The target is a bacterial XRE family transcriptional regulator.

Target sequence: MWGLGKKRTKLGKFLDKHGRTQQELAKAAGVNKETVSKACSDPDYSPTVKTLSKLMKALRKLDSNVKAEDFFDI

Starting antibody Fv, with heavy (H:) and light (L:) chains each numbered sequentially: VH: QLQLQESGPGLVKPSETLTLTCTVSGGSVSKSDTLWVWIRQPPGKGLEWIGHIDSDRDTNYNPSLKSRVTVSVDTSKNQFSLKLNSVAATDTALYYCARLERIPGEGRYYIWGQGTLVTVSS VL: QSALTQPASVSGSPGQSITISCTGTSSNIGFFNLVSWYQQHPGKAPELMIYKVSKRPSGVSDRFSGSKSGNTASLTISGLQAEDEADYYCSSLDLDLRLVFGGGTKLTVL

Here is the predicted structure of the unmutated complex.
Amino acid sequence: MWGLGKKRTKLGKFLDKHGRTQQELAKAAGVNKETVSKACSDPDYSPTVKTLSKLMKALRKLDSNVKAEDFFDI
Amino acid sequence: QLQLQESGPGLVKPSETLTLTCTVSGGSVSKSDTLWVWIRQPPGKGLEWIGHIDSDRDTNYNPSLKSRVTVSVDTSKNQFSLKLNSVAATDTALYYCARLERIPGEGRYYIWGQGTLVTVSS
Amino acid sequence: QSALTQPASVSGSPGQSITISCTGTSSNIGFFNLVSWYQQHPGKAPELMIYKVSKRPSGVSDRFSGSKSGNTASLTISGLQAEDEADYYCSSLDLDLRLVFGGGTKLTVL
């Protein structure tokens, strides 16, 4: 499922590195699957502050050192 | 242009409830990807975040105030409000409303109201 | 107790440069590039001087600049002028979307 169509975003590559699916991240963060799919495939995607908070809390369980700017221009 | 204006009583007695309203003009209180925020500043002291409500009506409050604070939205009047229960002299402050705004290409920052002084006194 | 730590006061002479520090954590200053600096003159509302760490709103002098390294943000004022005498507050959004402030720094121009 990773890398569908276009090149992967920084978030897409991060999930690949950690062996995680988009669906697993969506469930862990409490965001819909379409949001995670867009975040992994669209380099222009910019989350709302609320979605960003949810995503980053889940991503920090994989790597506690990640920062918002590692994945998104906010 | 978006503008925020605080309104409410200037004087409240101890143990009563303070209610403040922020009227939004030049924009909608229903706008997505924003936070509607209350901040206060006691005389001669620093800025203190009270809490906020988002476009989904989810709230977040300063833990030191959480037991006494409610923030709400009235979409029909394009307003959001602060309710602070059981006030004391230490609740005397300038009260500000603010909005976290995202402007494409510019970033995110807060747009502030003018502030309203509330004195808690017998 | 402020979530962000600022010096209580700084001073400088006209024409000098000064820097005000703002230290937080990896969950606020170190997490977002959403640091703002406010100038507050006595009896006035706070005025936004810097946002997004280093950006100036329209109308703010280029004597004001901001930066960040790790968990510490800095406001630098060059060419110090008498009207710069004010209180300065930093703020950040944290991971839980709480707005956190520094305790404020009183700048005196001697």

All structures and outcomes here are computed, and none has been confirmed by experiment.

## Trial 1

Would L:F31L hurt the binder's grip on the target?

Result: No, it is predicted to improve it, and this variant becomes the running best. In CDR-L1, L:Leu31 keeps the phenylalanine's contacts with target Met56, Arg60 and Lys67 and its backbone hydrogen bond with Ala68, giving up only the packing against Ala68. Elsewhere, L:Lys68 gains a salt bridge to target Glu69 and H:Leu35 meets Val49, so the benefit may be indirect.

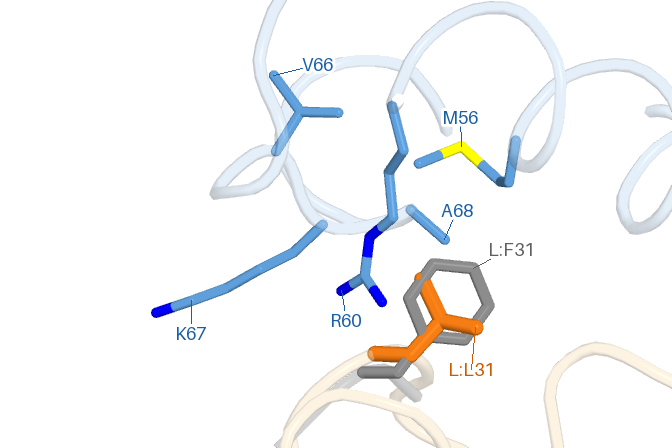
L:F31L near target Met56, Arg60, Lys67 and Ala68, with the old side chain gray, the new one orange and target residues blue. Dashes in these pictures mark polar contacts in a single prediction; only those that persist from model to model count as bonds in the text.

## Trial 2

Does H:W36S/L:L95I make the antibody bind better?

Result: Yes, predicted binding goes up, and both edits carry forward. In CDR-L3, L:Ile95 retains the backbone hydrogen bond to target Ser53 and still rests against Lys57, though here it loses Met56. Neither tryptophan nor serine at H:36 makes lasting contact with the target. The contacts do not explain the gain, and neither edit can be credited alone.

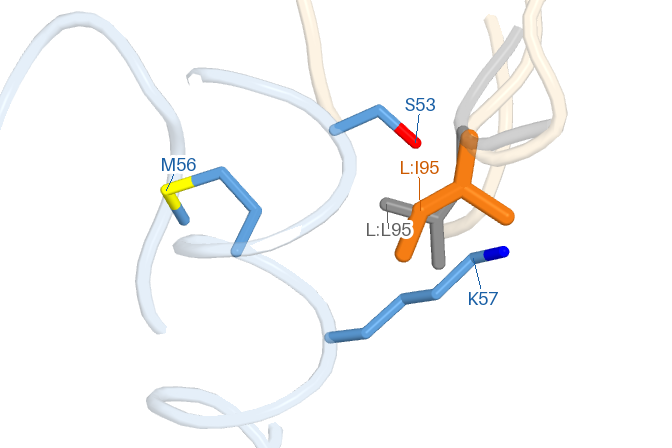
L:L95I beside target Ser53, Met56 and Lys57.

## Trial 3

Is binding diminished in the L:S26D/L:L93W/L:I95K variant?

Result: Yes, sharply in the prediction, so the running best stands. Beforehand, the L:Ser26 backbone bonds to target Arg60, L:Leu93 grazes Val49 and L:Ile95 lies against Lys57. The variant cannot be placed reliably, leaving its contacts unknown. A lysine might be repelled by target Lys57, or a tryptophan might crowd Val49, but neither is tested alone.

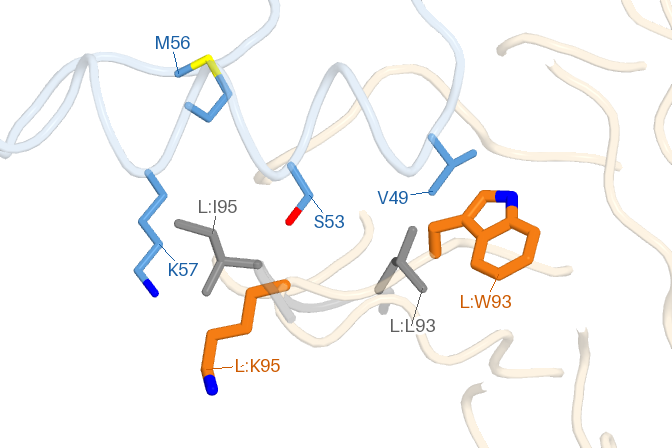
L:I95K and L:L93W with target Val49, Ser53, Met56 and Lys57.

## Trial 4

Would L:D96E weaken the antibody's hold?

Result: No, binding is expected to hold steady, and the edit is not kept. L:Glu96 forms the same salt bridge with target Lys57 as the aspartate does. The flexible lysine can probably accommodate either length of acid.

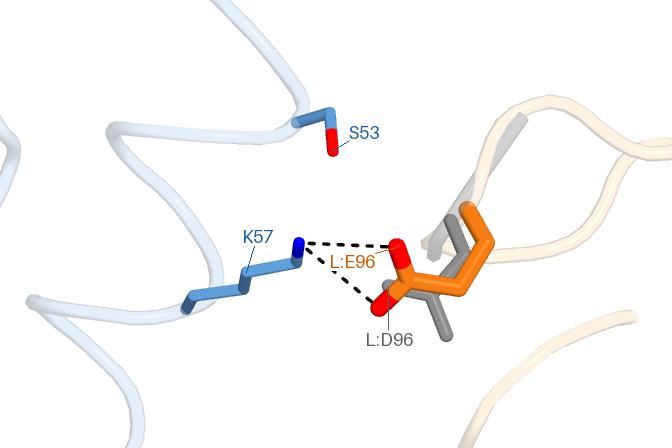
L:D96E next to target Ser53 and Lys57.

## Trial 5

Does L:L31M improve binding?

Result: No, modelled binding stays about the same, and L:Leu31 remains. Methionine preserves the contacts with target Met56 and Arg60 and the backbone bond to Ala68, while also reaching Lys67. Either hydrophobic side chain seems to serve this patch.

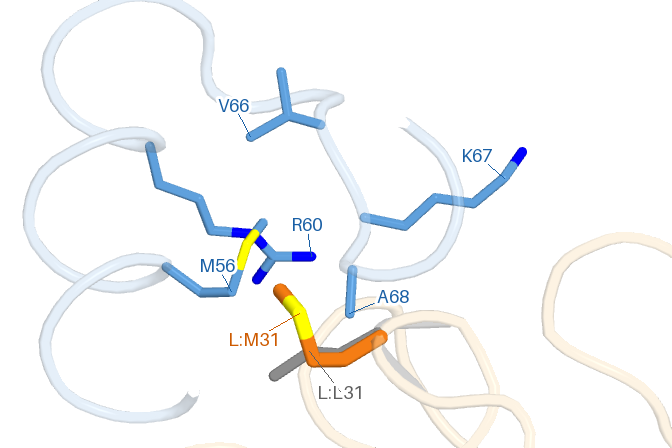
L:L31M among target Met56, Arg60, Lys67 and Ala68.

## Trial 6

Is binding diminished by H:D33R?

Result: Yes, predicted binding falls steeply, and the edit is dropped. In CDR-H1, H:Asp33 touches target Thr48 and hydrogen-bonds to the Val49 backbone. Arginine still touches Thr48 but bonds to the Ser46 backbone instead, and H:Arg102 loses its bond to target Pro47. A long, positive side chain plausibly disturbs the neighboring contacts along this target loop.

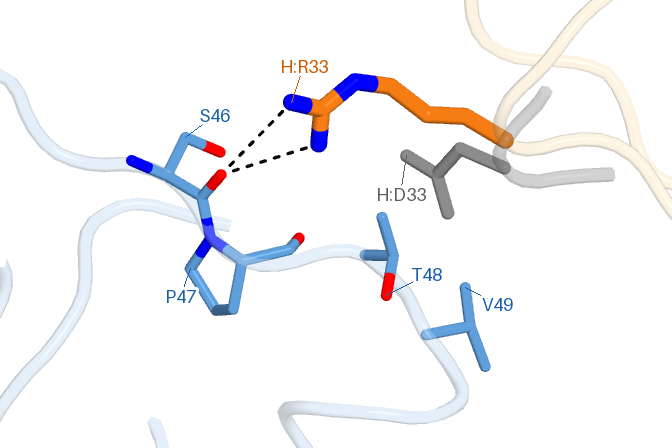
H:D33R alongside target Ser46, Pro47, Thr48 and Val49.

## Trial 7

Would H:L35E/L:L31W hurt the binder's grip?

Result: Yes, it is predicted to weaken binding greatly, and neither edit is kept. In the running best, H:Leu35 brushes target Val49, while L:Leu31 sits against Met56 and Arg60. No dependable arrangement emerges for the variant. A charge near the nonpolar valine or an oversized ring at L:31 could be responsible.

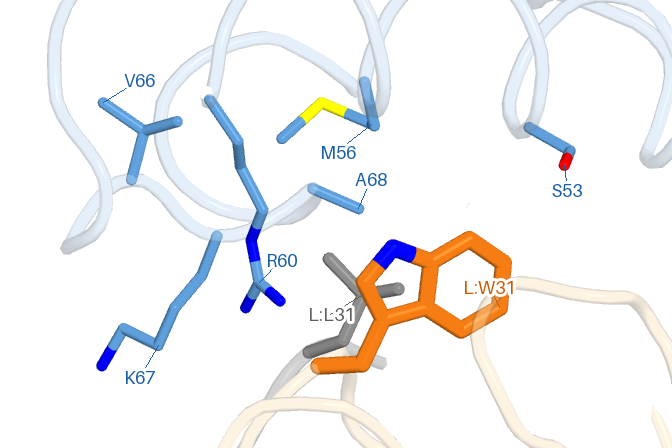
L:L31W with target Met56, Arg60, Val66 and Ala68.

## Trial 8

Does L:F32A make the antibody bind better?

Result: Yes, computed binding rises, and the edit joins the running best. The L:Phe32 ring lies against target Leu52 and Ala68, whereas alanine only skims Ala68 and Glu69. L:Leu93 now settles against target Val49, although H:Arg102 loses its bond to Pro47 and L:Leu31 leaves Arg60. Removing the ring may let the loops seat more comfortably, but the contacts alone do not explain the gain.

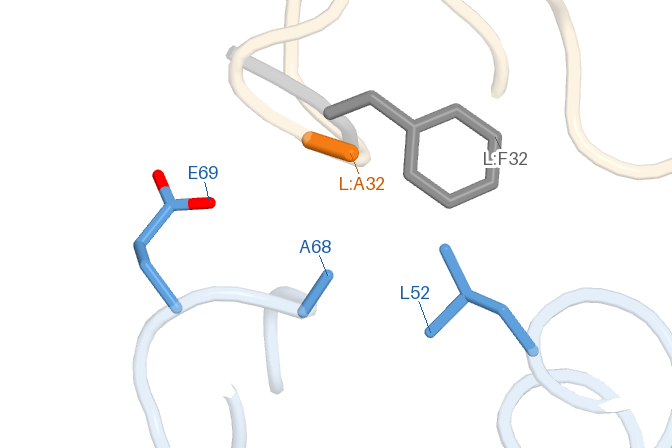
L:F32A near target Leu52, Ala68 and Glu69.

## Trial 9

Is binding diminished in the H:D54W/L:L31M variant?

Result: Yes, it is predicted to be far weaker, and both edits are dropped. In CDR-H2, H:Trp54 trades a salt bridge with target Lys50 for packing against Val49 and Lys50. L:Met31 adds contacts with target Arg60 and Val66, while L:Lys52 loses its salt bridge to Asp73. The missing acid is the likelier cause, since L:L31M is neutral in trial 5, albeit with L:Phe32 still present.

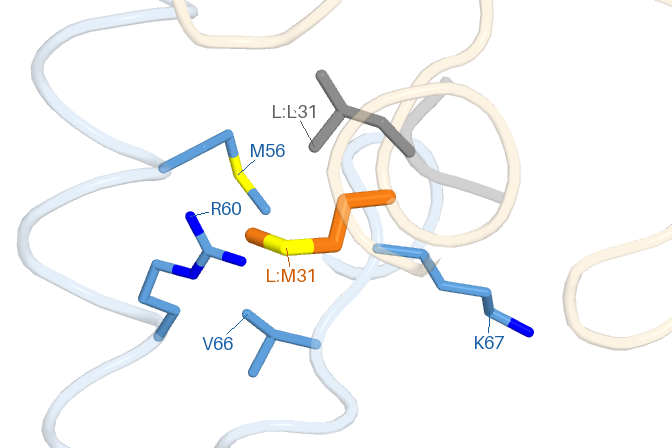
L:L31M beside target Met56, Arg60, Val66 and Lys67.

## Trial 10

Would L:L34I loosen the antibody's hold?

Result: No, predicted binding is about level, and L:Leu34 stays. Both isomers lean on target Ile74, suggesting that this hydrophobic contact is indifferent to where the side chain branches.

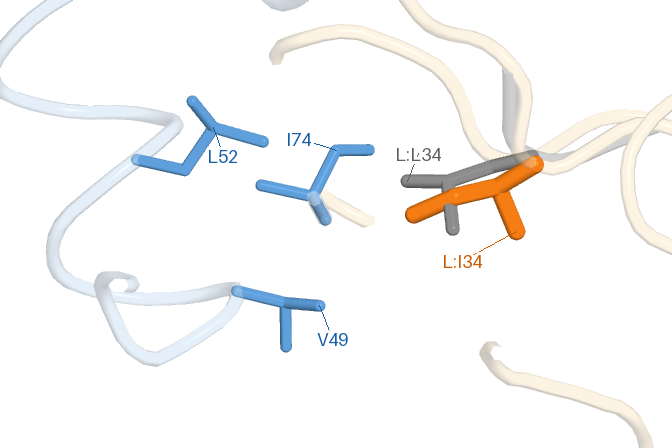
L:L34I with target Val49, Leu52 and Ile74.

## Trial 11

Does L:L97M strengthen binding?

Result: No, modelled binding is much worse, so L:Leu97 is retained. Methionine touches the same target residues: Val49, Lys50 and Ser53. Farther away, L:Leu31 shifts from target Met56 toward Arg60 and Lys67 and loses its backbone bond with Ala68, while L:Ser26 loses its bond to Arg60. The longer, unbranched side chain may alter how the light chain sits on the target helix.

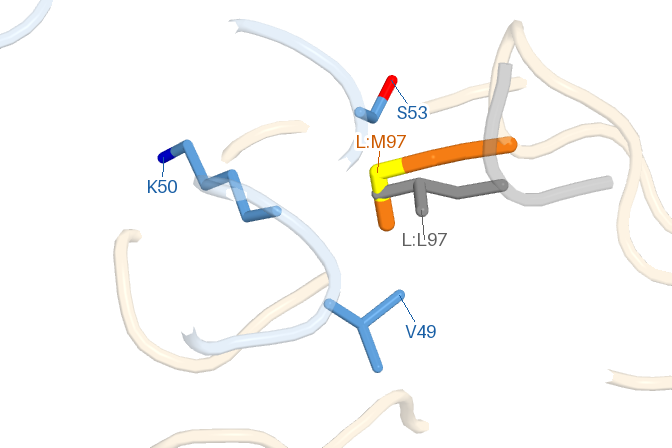
L:L97M against target Val49, Lys50 and Ser53.

## Trial 12

Is binding diminished by H:D56L/L:S26R?

Result: Yes, a large loss is predicted, and the running best is unchanged. H:Leu56 gives up the salt bridge to target Lys50 and finds no stable partner. L:Arg26 bonds to target Asn65 and the Ser64 backbone in place of Arg60, and L:Leu31 loses both Met56 and its Ala68 bond. The lost charge pairing, the rearranged CDR-L1 contacts or both could account for the drop.

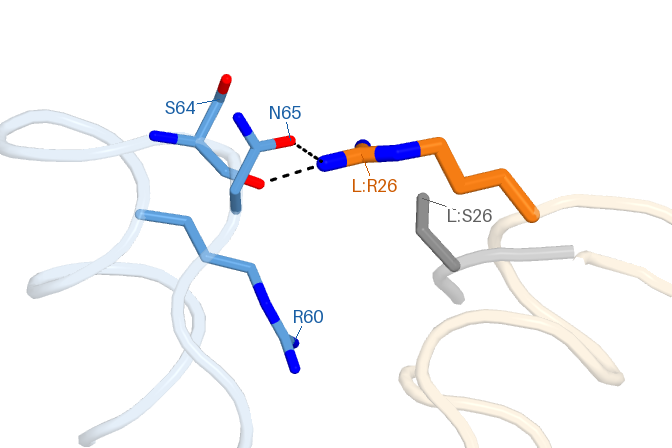
L:S26R near target Arg60, Ser64 and Asn65.

## Trial 13

Would H:D33G/H:R108Y/L:L31F hurt the binder's grip?

Result: No, it is predicted to improve it, and all three edits carry forward. In CDR-H3, H:Arg108 touches target Val49 and bonds to the Pro47 backbone. Its replacement, H:Tyr108, spreads across target Thr48, Val49 and Ile74 and bonds to the Val49 backbone, which H:33 releases on becoming glycine. The restored L:Phe31 keeps target Met56 and the Ala68 bond and adds Leu52.

Tyrosine may take over the aspartate's role, and L:Phe31 may use space vacated by L:Phe32, which could explain why leucine is preferred in trial 1. No edit's share is isolated.

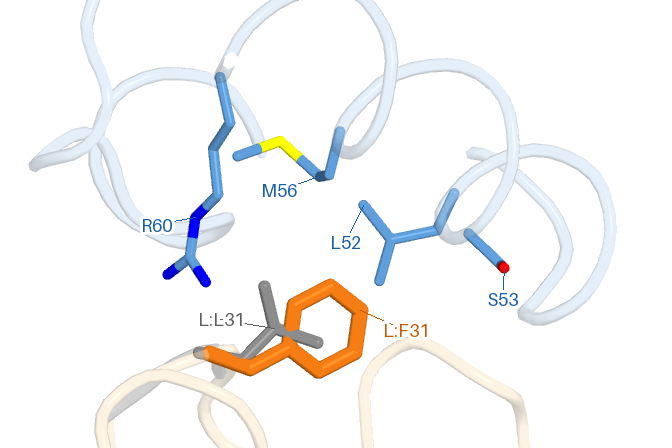
L:L31F among target Leu52, Ser53, Met56 and Arg60.

## Trial 14

Does H:P104I make the antibody bind better?

Result: No, computed binding is about the same, and the edit is not adopted. Neither proline nor isoleucine at this CDR-H3 position consistently reaches the target, which probably explains the indifference.

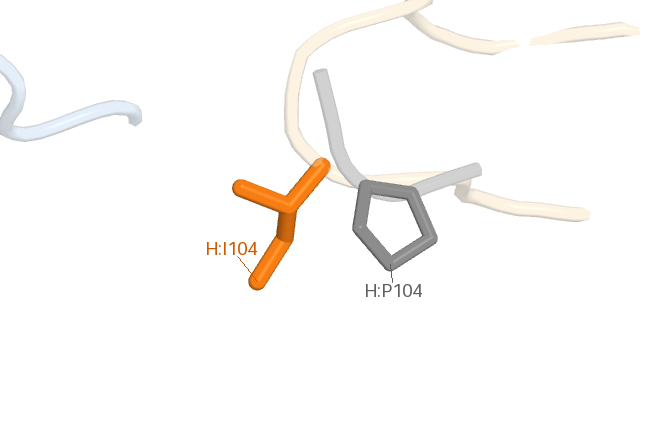
H:P104I, with no target residue close enough to be drawn.

## Trial 15

Is binding diminished in the H:D56E variant?

Result: No, it is predicted to be undiminished, though no better, so H:Asp56 stays. Glutamate preserves the salt bridge with target Lys50, suggesting that charge matters more here than length.

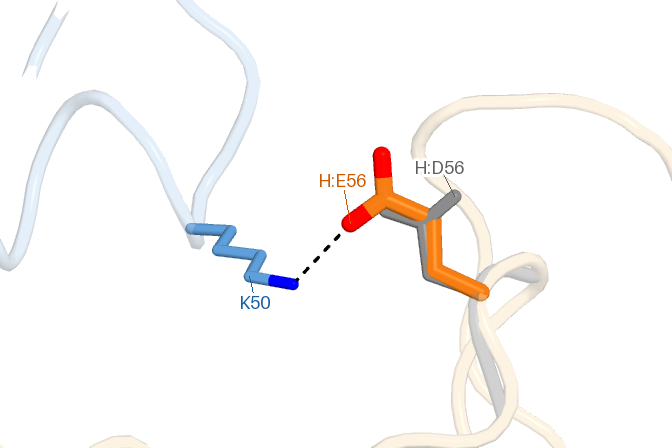
H:D56E beside target Lys50.

## The overall best

The design from trial 13 is the overall best, with predicted binding far better than the start. It carries H:D33G/H:W36S/H:R108Y/L:F32A/L:L95I, with L:31 back at its original phenylalanine.

Final sequence: VH: QLQLQESGPGLVKPSETLTLTCTVSGGSVSKSGTLSVWIRQPPGKGLEWIGHIDSDRDTNYNPSLKSRVTVSVDTSKNQFSLKLNSVAATDTALYYCARLERIPGEGYYYIWGQGTLVTVSS VL: QSALTQPASVSGSPGQSITISCTGTSSNIGFANLVSWYQQHPGKAPELMIYKVSKRPSGVSDRFSGSKSGNTASLTISGLQAEDEADYYCSSLDIDLRLVFGGGTKLTVL

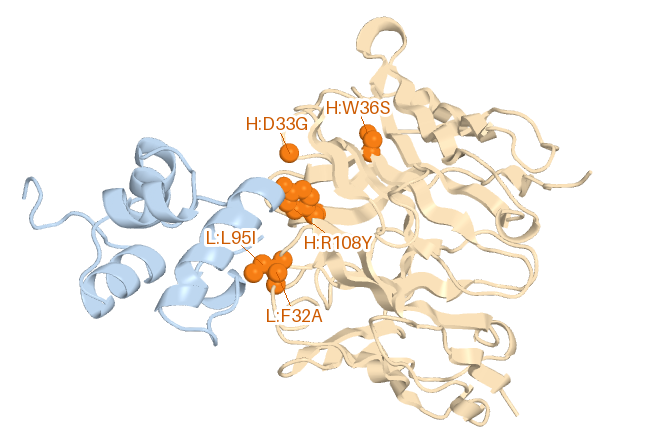
The final complex, with the target pale blue, the binder pale orange and side chains that differ from the start as orange spheres.

## What does this target want from a binder?

The predictions favor acids facing the target's lysines: H:Asp54, H:Asp56 and H:Asp58 around Lys50, and L:Asp96 at Lys57. Glutamate serves about equally at H:56 and L:96. In return, L:Lys52 and L:Lys68 pair with target Asp73 and Glu69.

They also favor closely fitted hydrophobic side chains along the target's Val49 to Lys57 stretch. H:Tyr108, L:Leu34, L:Leu93 and L:Leu97 surround Val49, L:Ile95 meets Met56 and Lys57, and L:Phe31 covers Leu52 and Met56 with a small neighbor at L:32. Backbone hydrogen bonds from L:26, L:31 and L:95 to target Arg60, Ala68 and Ser53 persist from start to finish.

The predictions argue against arginine at H:33 and methionine at L:97. With less certainty, because these edits come in groups, they also discourage removing the CDR-H2 acids, placing tryptophan at L:31 or L:93, and adding charge at H:35, L:26 or L:95.